Target, the Gll3982 protein of Gloeobacter violaceus: MSMQTVIGMLREEVSAKLATHPPTAELIVQDPKLLFGKPTVFGTRLSVELLLEGLAGGRTPEQLMRSYPTLYPEGLEAAIAFAEGLPAMHPLAGLLAQYRALCR

Starting binder, a nanobody: QVQLVESGGGLVQAGDSLRLSCAASGRTLDDYDMGWFRQALGKEREFVAVILAGGGSTYYTDSVKGRFTISRDNAKNTVYLQMNSLKPEDTAVYYCARADPNSLGSLDEVDDYDYWGQGTQVTVSS

Predicted structure:
């Protein structure tokens, strides 16, 4: 199955999910059988932690999407929103703070 | 394209330790989850350990937990499996593998991985 076919099927699944569950934060799943329960972007194997580490390390959203073809904009937005909802002491909240400091 | 090359296998006695290395070339492993699998004679390839790219979390099959340690050194583009307190039932060909970023499996199945090393034999005599 081609990468473009996989991406197309993923985008259809995301669109269907957003049609029934409007908040983008619902695109973050925590399933013990997916990355051992780490928060992960729906339909992908991309953890919130992986994405935030990339951003905090200086990669742009565009660079991340080039590195990870299954990453879709709503998923990256959801990962950021997930970390915004965590206590400031949480490691993911710290990564987000590092990213935001780079943007200023 | 990445190439994975395992080394460090050999013949040892029960209770001994070995350290396996998996050196990558062609592409960096930094953004990829990496696993170790093993295949004993006449059996299917089975999950041993995985190390995640994000956060470096590690997970192990129950039979090796507490005895084996997976680690990575991104500067050397290398993944390791430290195997302590080896038992005869650990005898197998050990494979290093890179997780397929498009797979949605649990990372404990062969189909979750898109690149494999050639394998290195570990034989543990009693």
């Amino acid at each position: 199955m081609s990468m473009q076919t996989v991406i197309g099927m993923l985008r259809e699944e995301v669109s269907a999910k957003l049609a029934t569950h409007p908040p983008t934060a619902e695109l973050i799943v925590q399933d013990p059988k997916l990355l051992f329960g780490k928060p992960t972007v729906f339909g992908t194997r991309l953890s919130v932690e992986l994405l935030l580490e990339g951003l905090a390390g200086g990669r742009t959203p565009e660079q991340l999407m080039r590195s990870y073809p299954t990453l879709y904009p709503e998923g990256l937005e959801a990962a950021i929103a997930f970390a915004e909802g965590l206590p400031a002491m949480h490691p993911l909240a710290g990564l987000l703070a590092q990213y935001r400091a780079l943007c200023r | 394209q990445v190439q994975l090359v395992e080394s460090g296998g050999g013949l040892v006695q029960a209770g001994d330790s070995l350290r396996l290395s998996c050196a990558a070339s062609g592409r960096t492993l930094d953004d990829y989850d990496m696993g170790w699998f093993r295949q004993a004679l006449g059996k299917e390839r089975e999950f041993v350990a995985v190390i995640l790219a994000g956060g470096g979390s590690t997970y192990y099959t129950d039979s090796v937990k507490g005895r084996f340690t997976i680690s990575r050194d991104n500067a050397k583009n290398t993944v390791y499996l430290q195997m302590n307190s080896l038992k005869p039932e650990d005898t197998a060909v050990y494979y290093c593998a890179r997780a397929d970023p498009n797979s949605l499996g649990s990372l404990d199945e062969v189909d979750d991985y898109d690149y494999w090393g050639q394998g290195t034999q570990v034989t543990v005599s009693s």

The site on the target combines helical residues (M3, V6, E49, L50, E53, S67) with loop residues (P32 to F36, K38, G43 to R45, S47, R59, Y68 to T70). Every structure and outcome here is computed, not measured. Numbering runs sequentially along each chain, not by an antibody scheme, and all changes are in the binder. The starting nanobody, which has no reliable pose on the target, is the first lead.

Trial 1 changes S to I at position 106 in CDR3, with no starting contacts to assign. Against the target, this form is predicted to perform worse than the current lead. It has no reliable pose either, so contacts cannot explain the loss.

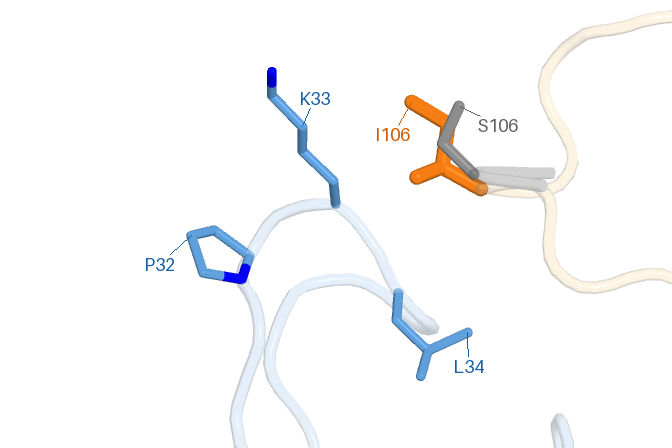
S to I at position 106, with the old side chain gray, the new one orange, and target P32, K33 and L34 blue. These views use one predicted model apiece and draw its polar contacts as dashes; the discussion ignores those that don't recur across predictions.

Trial 2 changes D to I at position 31 in CDR1, again without known contacts. The variant is predicted to bind better and becomes the current lead. A pose emerges with the isoleucine against target Y68, suggesting a useful nonpolar contact with the ring.

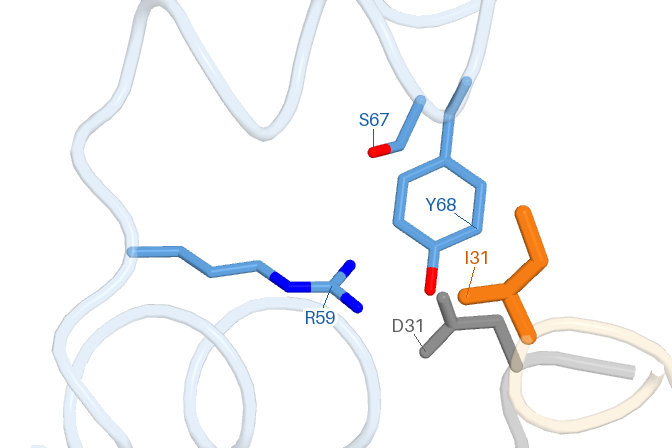
D to I at position 31, with target R59, S67 and Y68.

Trial 3 changes P to E at position 101 in CDR3, where proline grazes target R45. Predicted binding strength stays about the same, and the change is not kept. The glutamate rests on target P69 and binder L104 gains contact with target R45, to no evident net benefit.

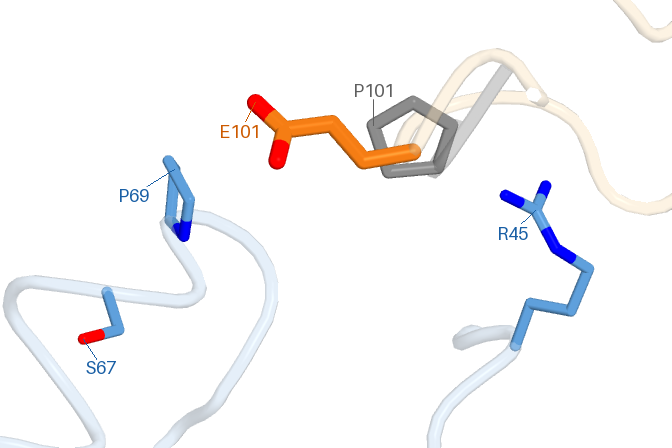
P to E at position 101, with target R45, S67 and P69.

Trial 4 changes G to L at position 55 in CDR2, where glycine makes a backbone hydrogen bond to target E53. Predicted affinity: sharply down. The pose becomes uncertain, perhaps because the loop needs glycine's small size or backbone freedom.

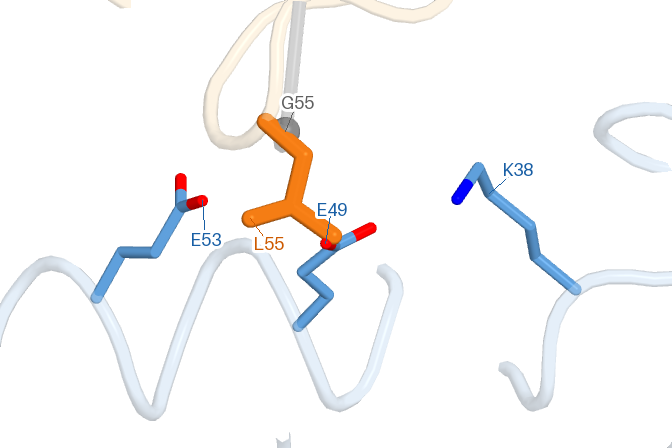
G to L at position 55, laid onto the earlier pose, with target K38, E49 and E53.

Trial 5 changes G to N at position 54, where glycine brushes target E49, L50 and E53. This form is predicted to perform far worse than the current lead. No dependable pose remains; there may be little room for a side chain so near the target helix.

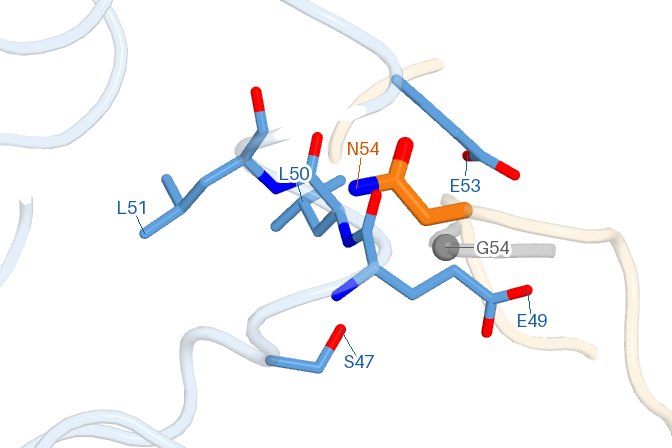
G to N at position 54, laid onto the earlier pose, with target E49, L50 and E53.

Trial 6 changes G to R at position 55 and N to P at position 102. The glycine backbone bonds to target E53, and the asparagine lies against target M3 and V6. The variant is predicted to bind far worse. It cannot be placed reliably, although arginine would complement the acidic target E53. Either change could distort its loop.

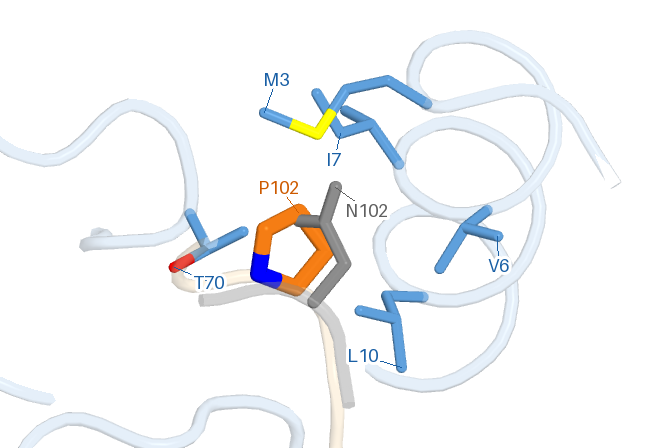
N to P at position 102, with target M3, V6 and T70.

Trial 7 changes S to K at position 57 in CDR2, where serine hydrogen-bonds to target K38. Predicted binding strength shrinks greatly. The pose is no longer defined, plausibly because a hydrogen bond gives way to repulsion between two lysines.

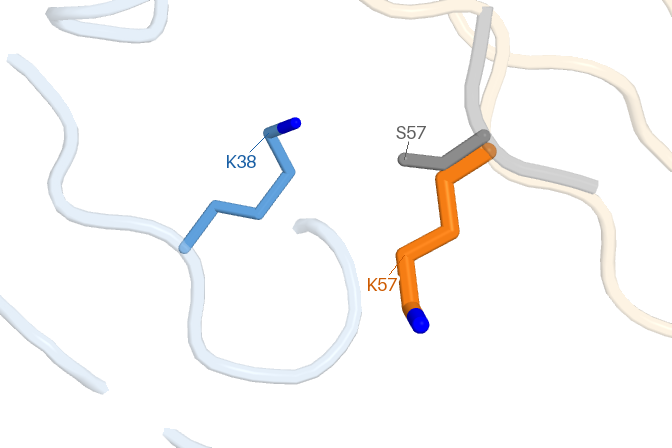
S to K at position 57, with target K38.

Trial 8 changes G to W at position 105 in CDR3, whose backbone hydrogen-bonds to target R45. Predicted affinity: down by a wide margin. No clear pose survives, and the bulky indole probably keeps this backbone from approaching the target.

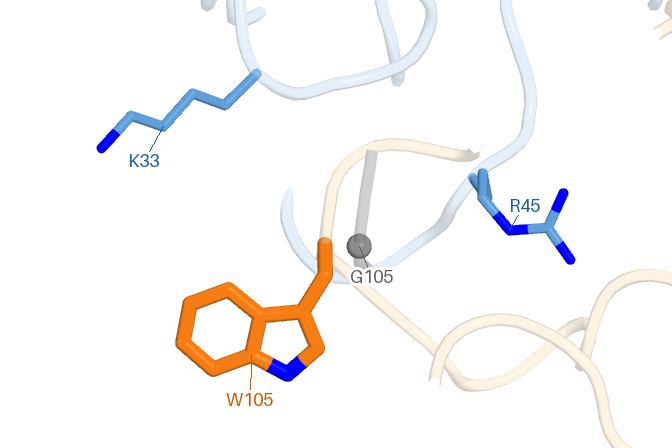
G to W at position 105, with target K33 and R45.

Trial 9 changes N to T at position 102, where asparagine contacts target M3 and V6. This form is predicted to outperform the current lead and replaces it, carrying I31 along. Threonine touches the same two residues, and its methyl group may suit that nonpolar patch better than an amide does.

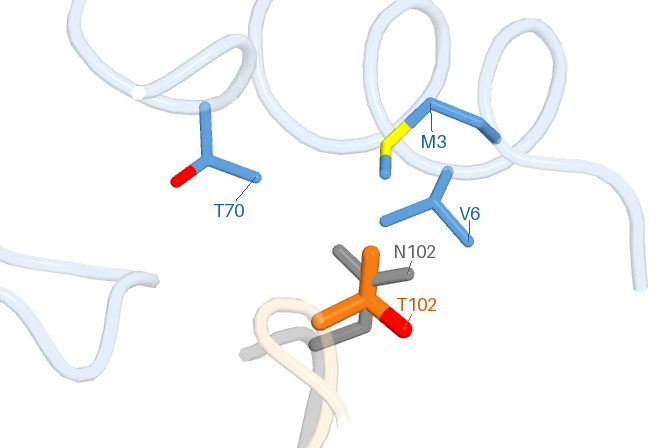
N to T at position 102, with target M3, V6 and T70.

Trial 10 changes G to Y at position 55, the glycine bonded to target E53. The variant is predicted to bind worse. Tyrosine keeps the backbone bond and adds packing against target E53 and L95, so the contacts do not explain the loss. Strain from replacing glycine would fit both this result and the leucine one.

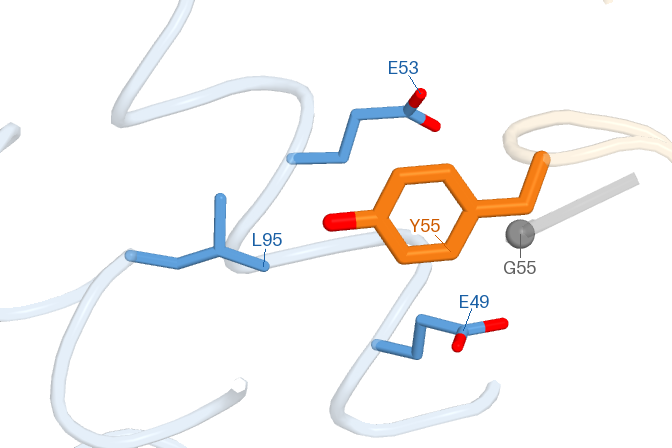
G to Y at position 55, with target E49, E53 and L95.

Trial 11 combines A to R at position 53 with G to Y at position 55. The alanine lightly touches target L50 and E53, and the glycine bonds to the latter. Predicted binding strength falls steeply. Tyrosine retains the backbone bond and contacts target E49, E53 and L95. Arginine lies on target L50 and hydrogen-bonds to the backbone of target R45, but sits near that residue's positive charge. Repulsion may be why the loss exceeds that with tyrosine alone.

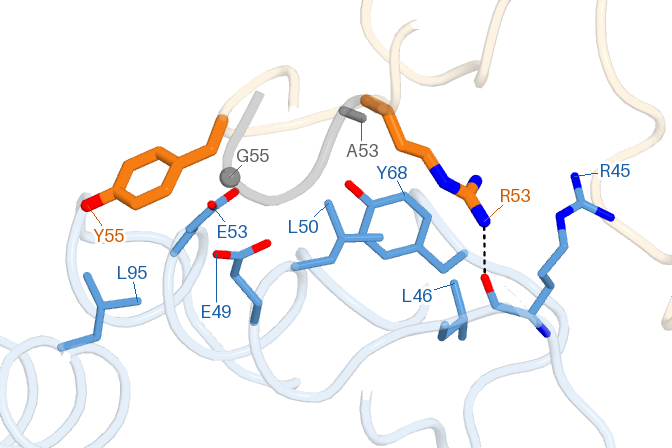
A to R at position 53 and G to Y at position 55, with target R45, E49, L50, E53 and L95.

Trial 12 changes D to R at position 30 and S to L at position 106. The aspartate just reaches target R59, and the serine skims target K33 and F36. Predicted affinity: far down. The pose is unresolved. Positive charge near target R59 could be responsible, as could bulk at position 106, where isoleucine also loses ground.

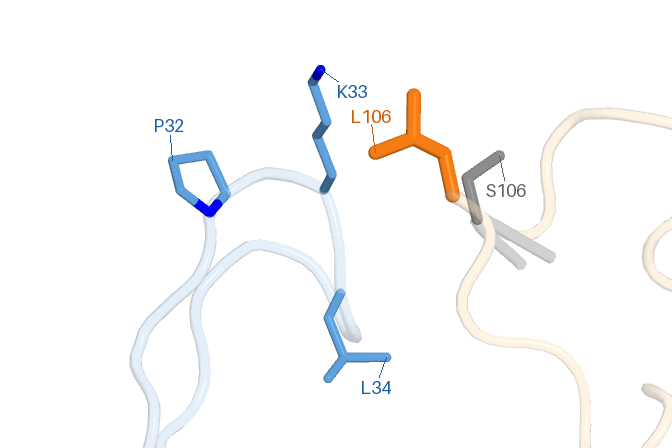
S to L at position 106, with target P32, K33 and L34.

Trial 13 changes L to E at position 52 in CDR2, where leucine nestles against target L35 and K38. This form is predicted to perform far worse than the current lead. It has no trustworthy pose, suggesting that nonpolar packing matters more here than a possible charge pair with the lysine.

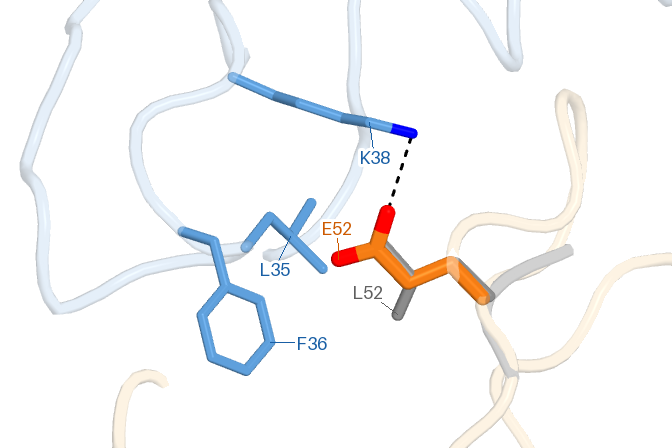
L to E at position 52, with target L35, F36 and K38.

Trial 14 changes G to H at position 54 and Y to L at position 59. The glycine grazes target K38, E49, L50 and E53, while the tyrosine rests on target F36. The variant is predicted to bind far worse, with no settled pose. Crowding at position 54 would match the asparagine result, though losing an aromatic contact may contribute.

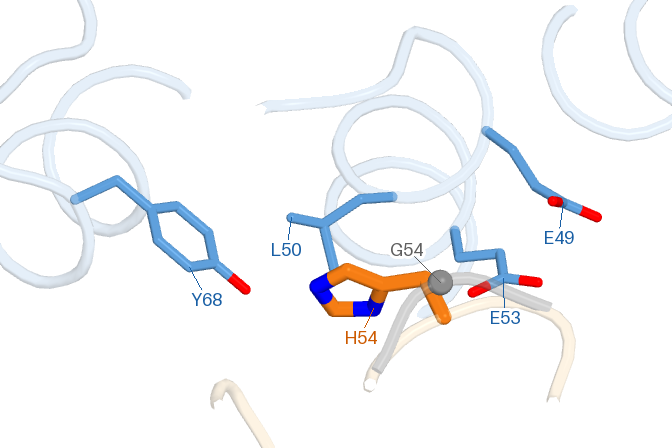
G to H at position 54, laid onto the earlier pose, with target E49, L50, E53 and Y68.

Trial 15 changes L to F at position 104 in CDR3, where leucine sits against target G43 and T44. Predicted binding strength drops heavily. Phenylalanine touches the same residues, so the contacts offer no explanation; a rigid, flat ring may simply fit this loop less well.

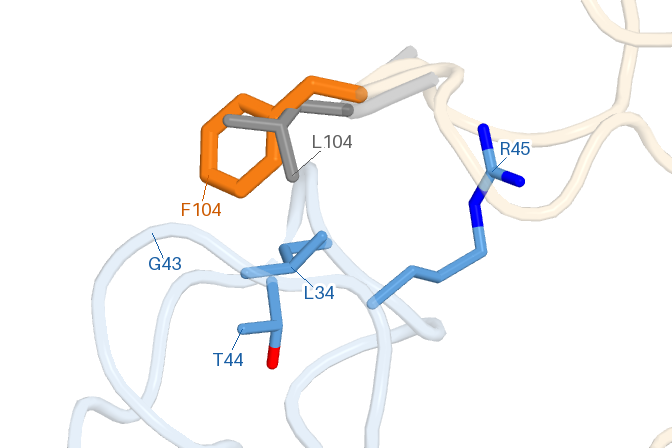
L to F at position 104, with target L34, G43, T44 and R45.

Trial 16 changes A to M at position 53 and L to W at position 107. The alanine brushes target L50 and E53, and the leucine leans on target R45. Predicted affinity: down. Methionine reaches target L50 and Y68, and tryptophan covers target L35, F36 and R45. Despite the broader contact, either larger side chain may crowd the interface.

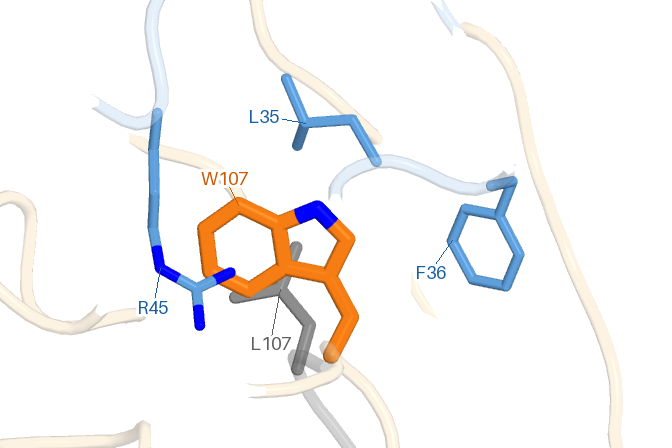
L to W at position 107, with target L35, F36 and R45.

Trial 17 changes I to D at position 31, restoring the original residue where isoleucine meets target Y68. This form is predicted to perform better than the current lead and takes its place. Aspartate still lies against target Y68, now hydrogen-bonds to it, and forms a salt bridge with target R59. The preference is opposite to that in trial 2, and binder T102 is the only difference in background. Threonine may stabilize a pose in which aspartate can reach these polar partners.

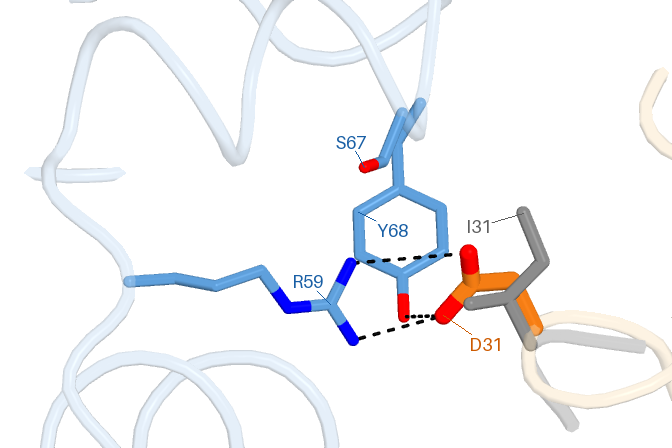
I to D at position 31, with target R59, S67 and Y68.

Trial 18 changes P to E at position 101 and L to G at position 107. The proline lightly touches target M3, R45 and T70, and the leucine rests on target R45. The variant is predicted to bind better and becomes the current lead. Glutamate lies against target M3, while glycine only grazes target R45. Binder S103 and G105 gain hydrogen bonds to that arginine as binder D100 loses one, and the G105 backbone also pairs with that of target L35. CDR3 seems to reseat. The glutamate alone is neutral in an earlier background, but neither change is isolated in this one.

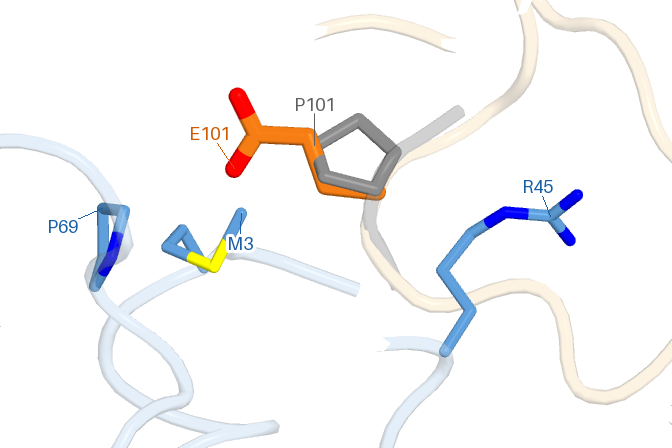
P to E at position 101, with target M3, R45 and P69.

The best design overall is that of trial 18, with a confidently modelled interface and far better predicted binding than the start. It carries P to E at position 101, N to T at position 102 and L to G at position 107.

Final sequence: QVQLVESGGGLVQAGDSLRLSCAASGRTLDDYDMGWFRQALGKEREFVAVILAGGGSTYYTDSVKGRFTISRDNAKNTVYLQMNSLKPEDTAVYYCARADETSLGSGDEVDDYDYWGQGTQVTVSS

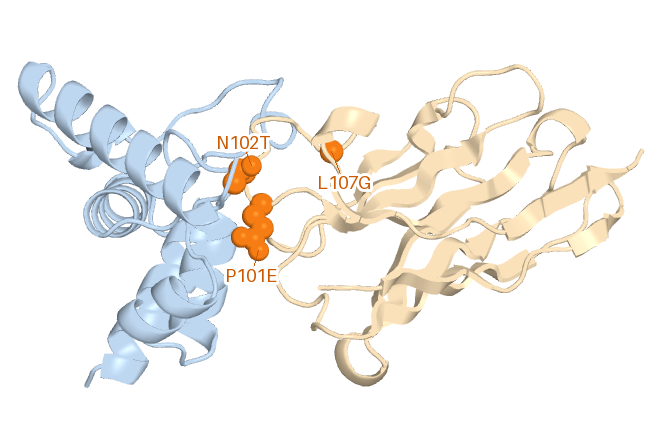
The final complex, with the target pale blue, the binder pale orange and side chains that differ from the start as orange spheres.

The predictions favor a binder that meets the target's basic residues with acidic or small polar side chains. Binder D31 pairs with target R59 and bonds to target Y68, binder D33 forms a salt bridge with target R45, and binder S57 bonds to target K38. Packing centers on target F36, which binder V50, Y59, S106 and D108 all contact. Leucine is favored at position 52, against target L35 and K38, and at position 104, against target G43 and T44. Threonine at position 102 suits target M3 and V6.

They also favor small residues where the loops approach the target. In CDR2 this means A53, G54 and G55. In CDR3, S103 and G105 hold target R45, S106 hydrogen-bonds along the target backbone from P32 to F36, and G107 is favored together with E101. The changes to avoid, by these predictions, are side chains at binder positions 54 and 55, extra bulk at 104 to 106, an acid at 52, and positive charge beside target K38 or, less certainly, R45.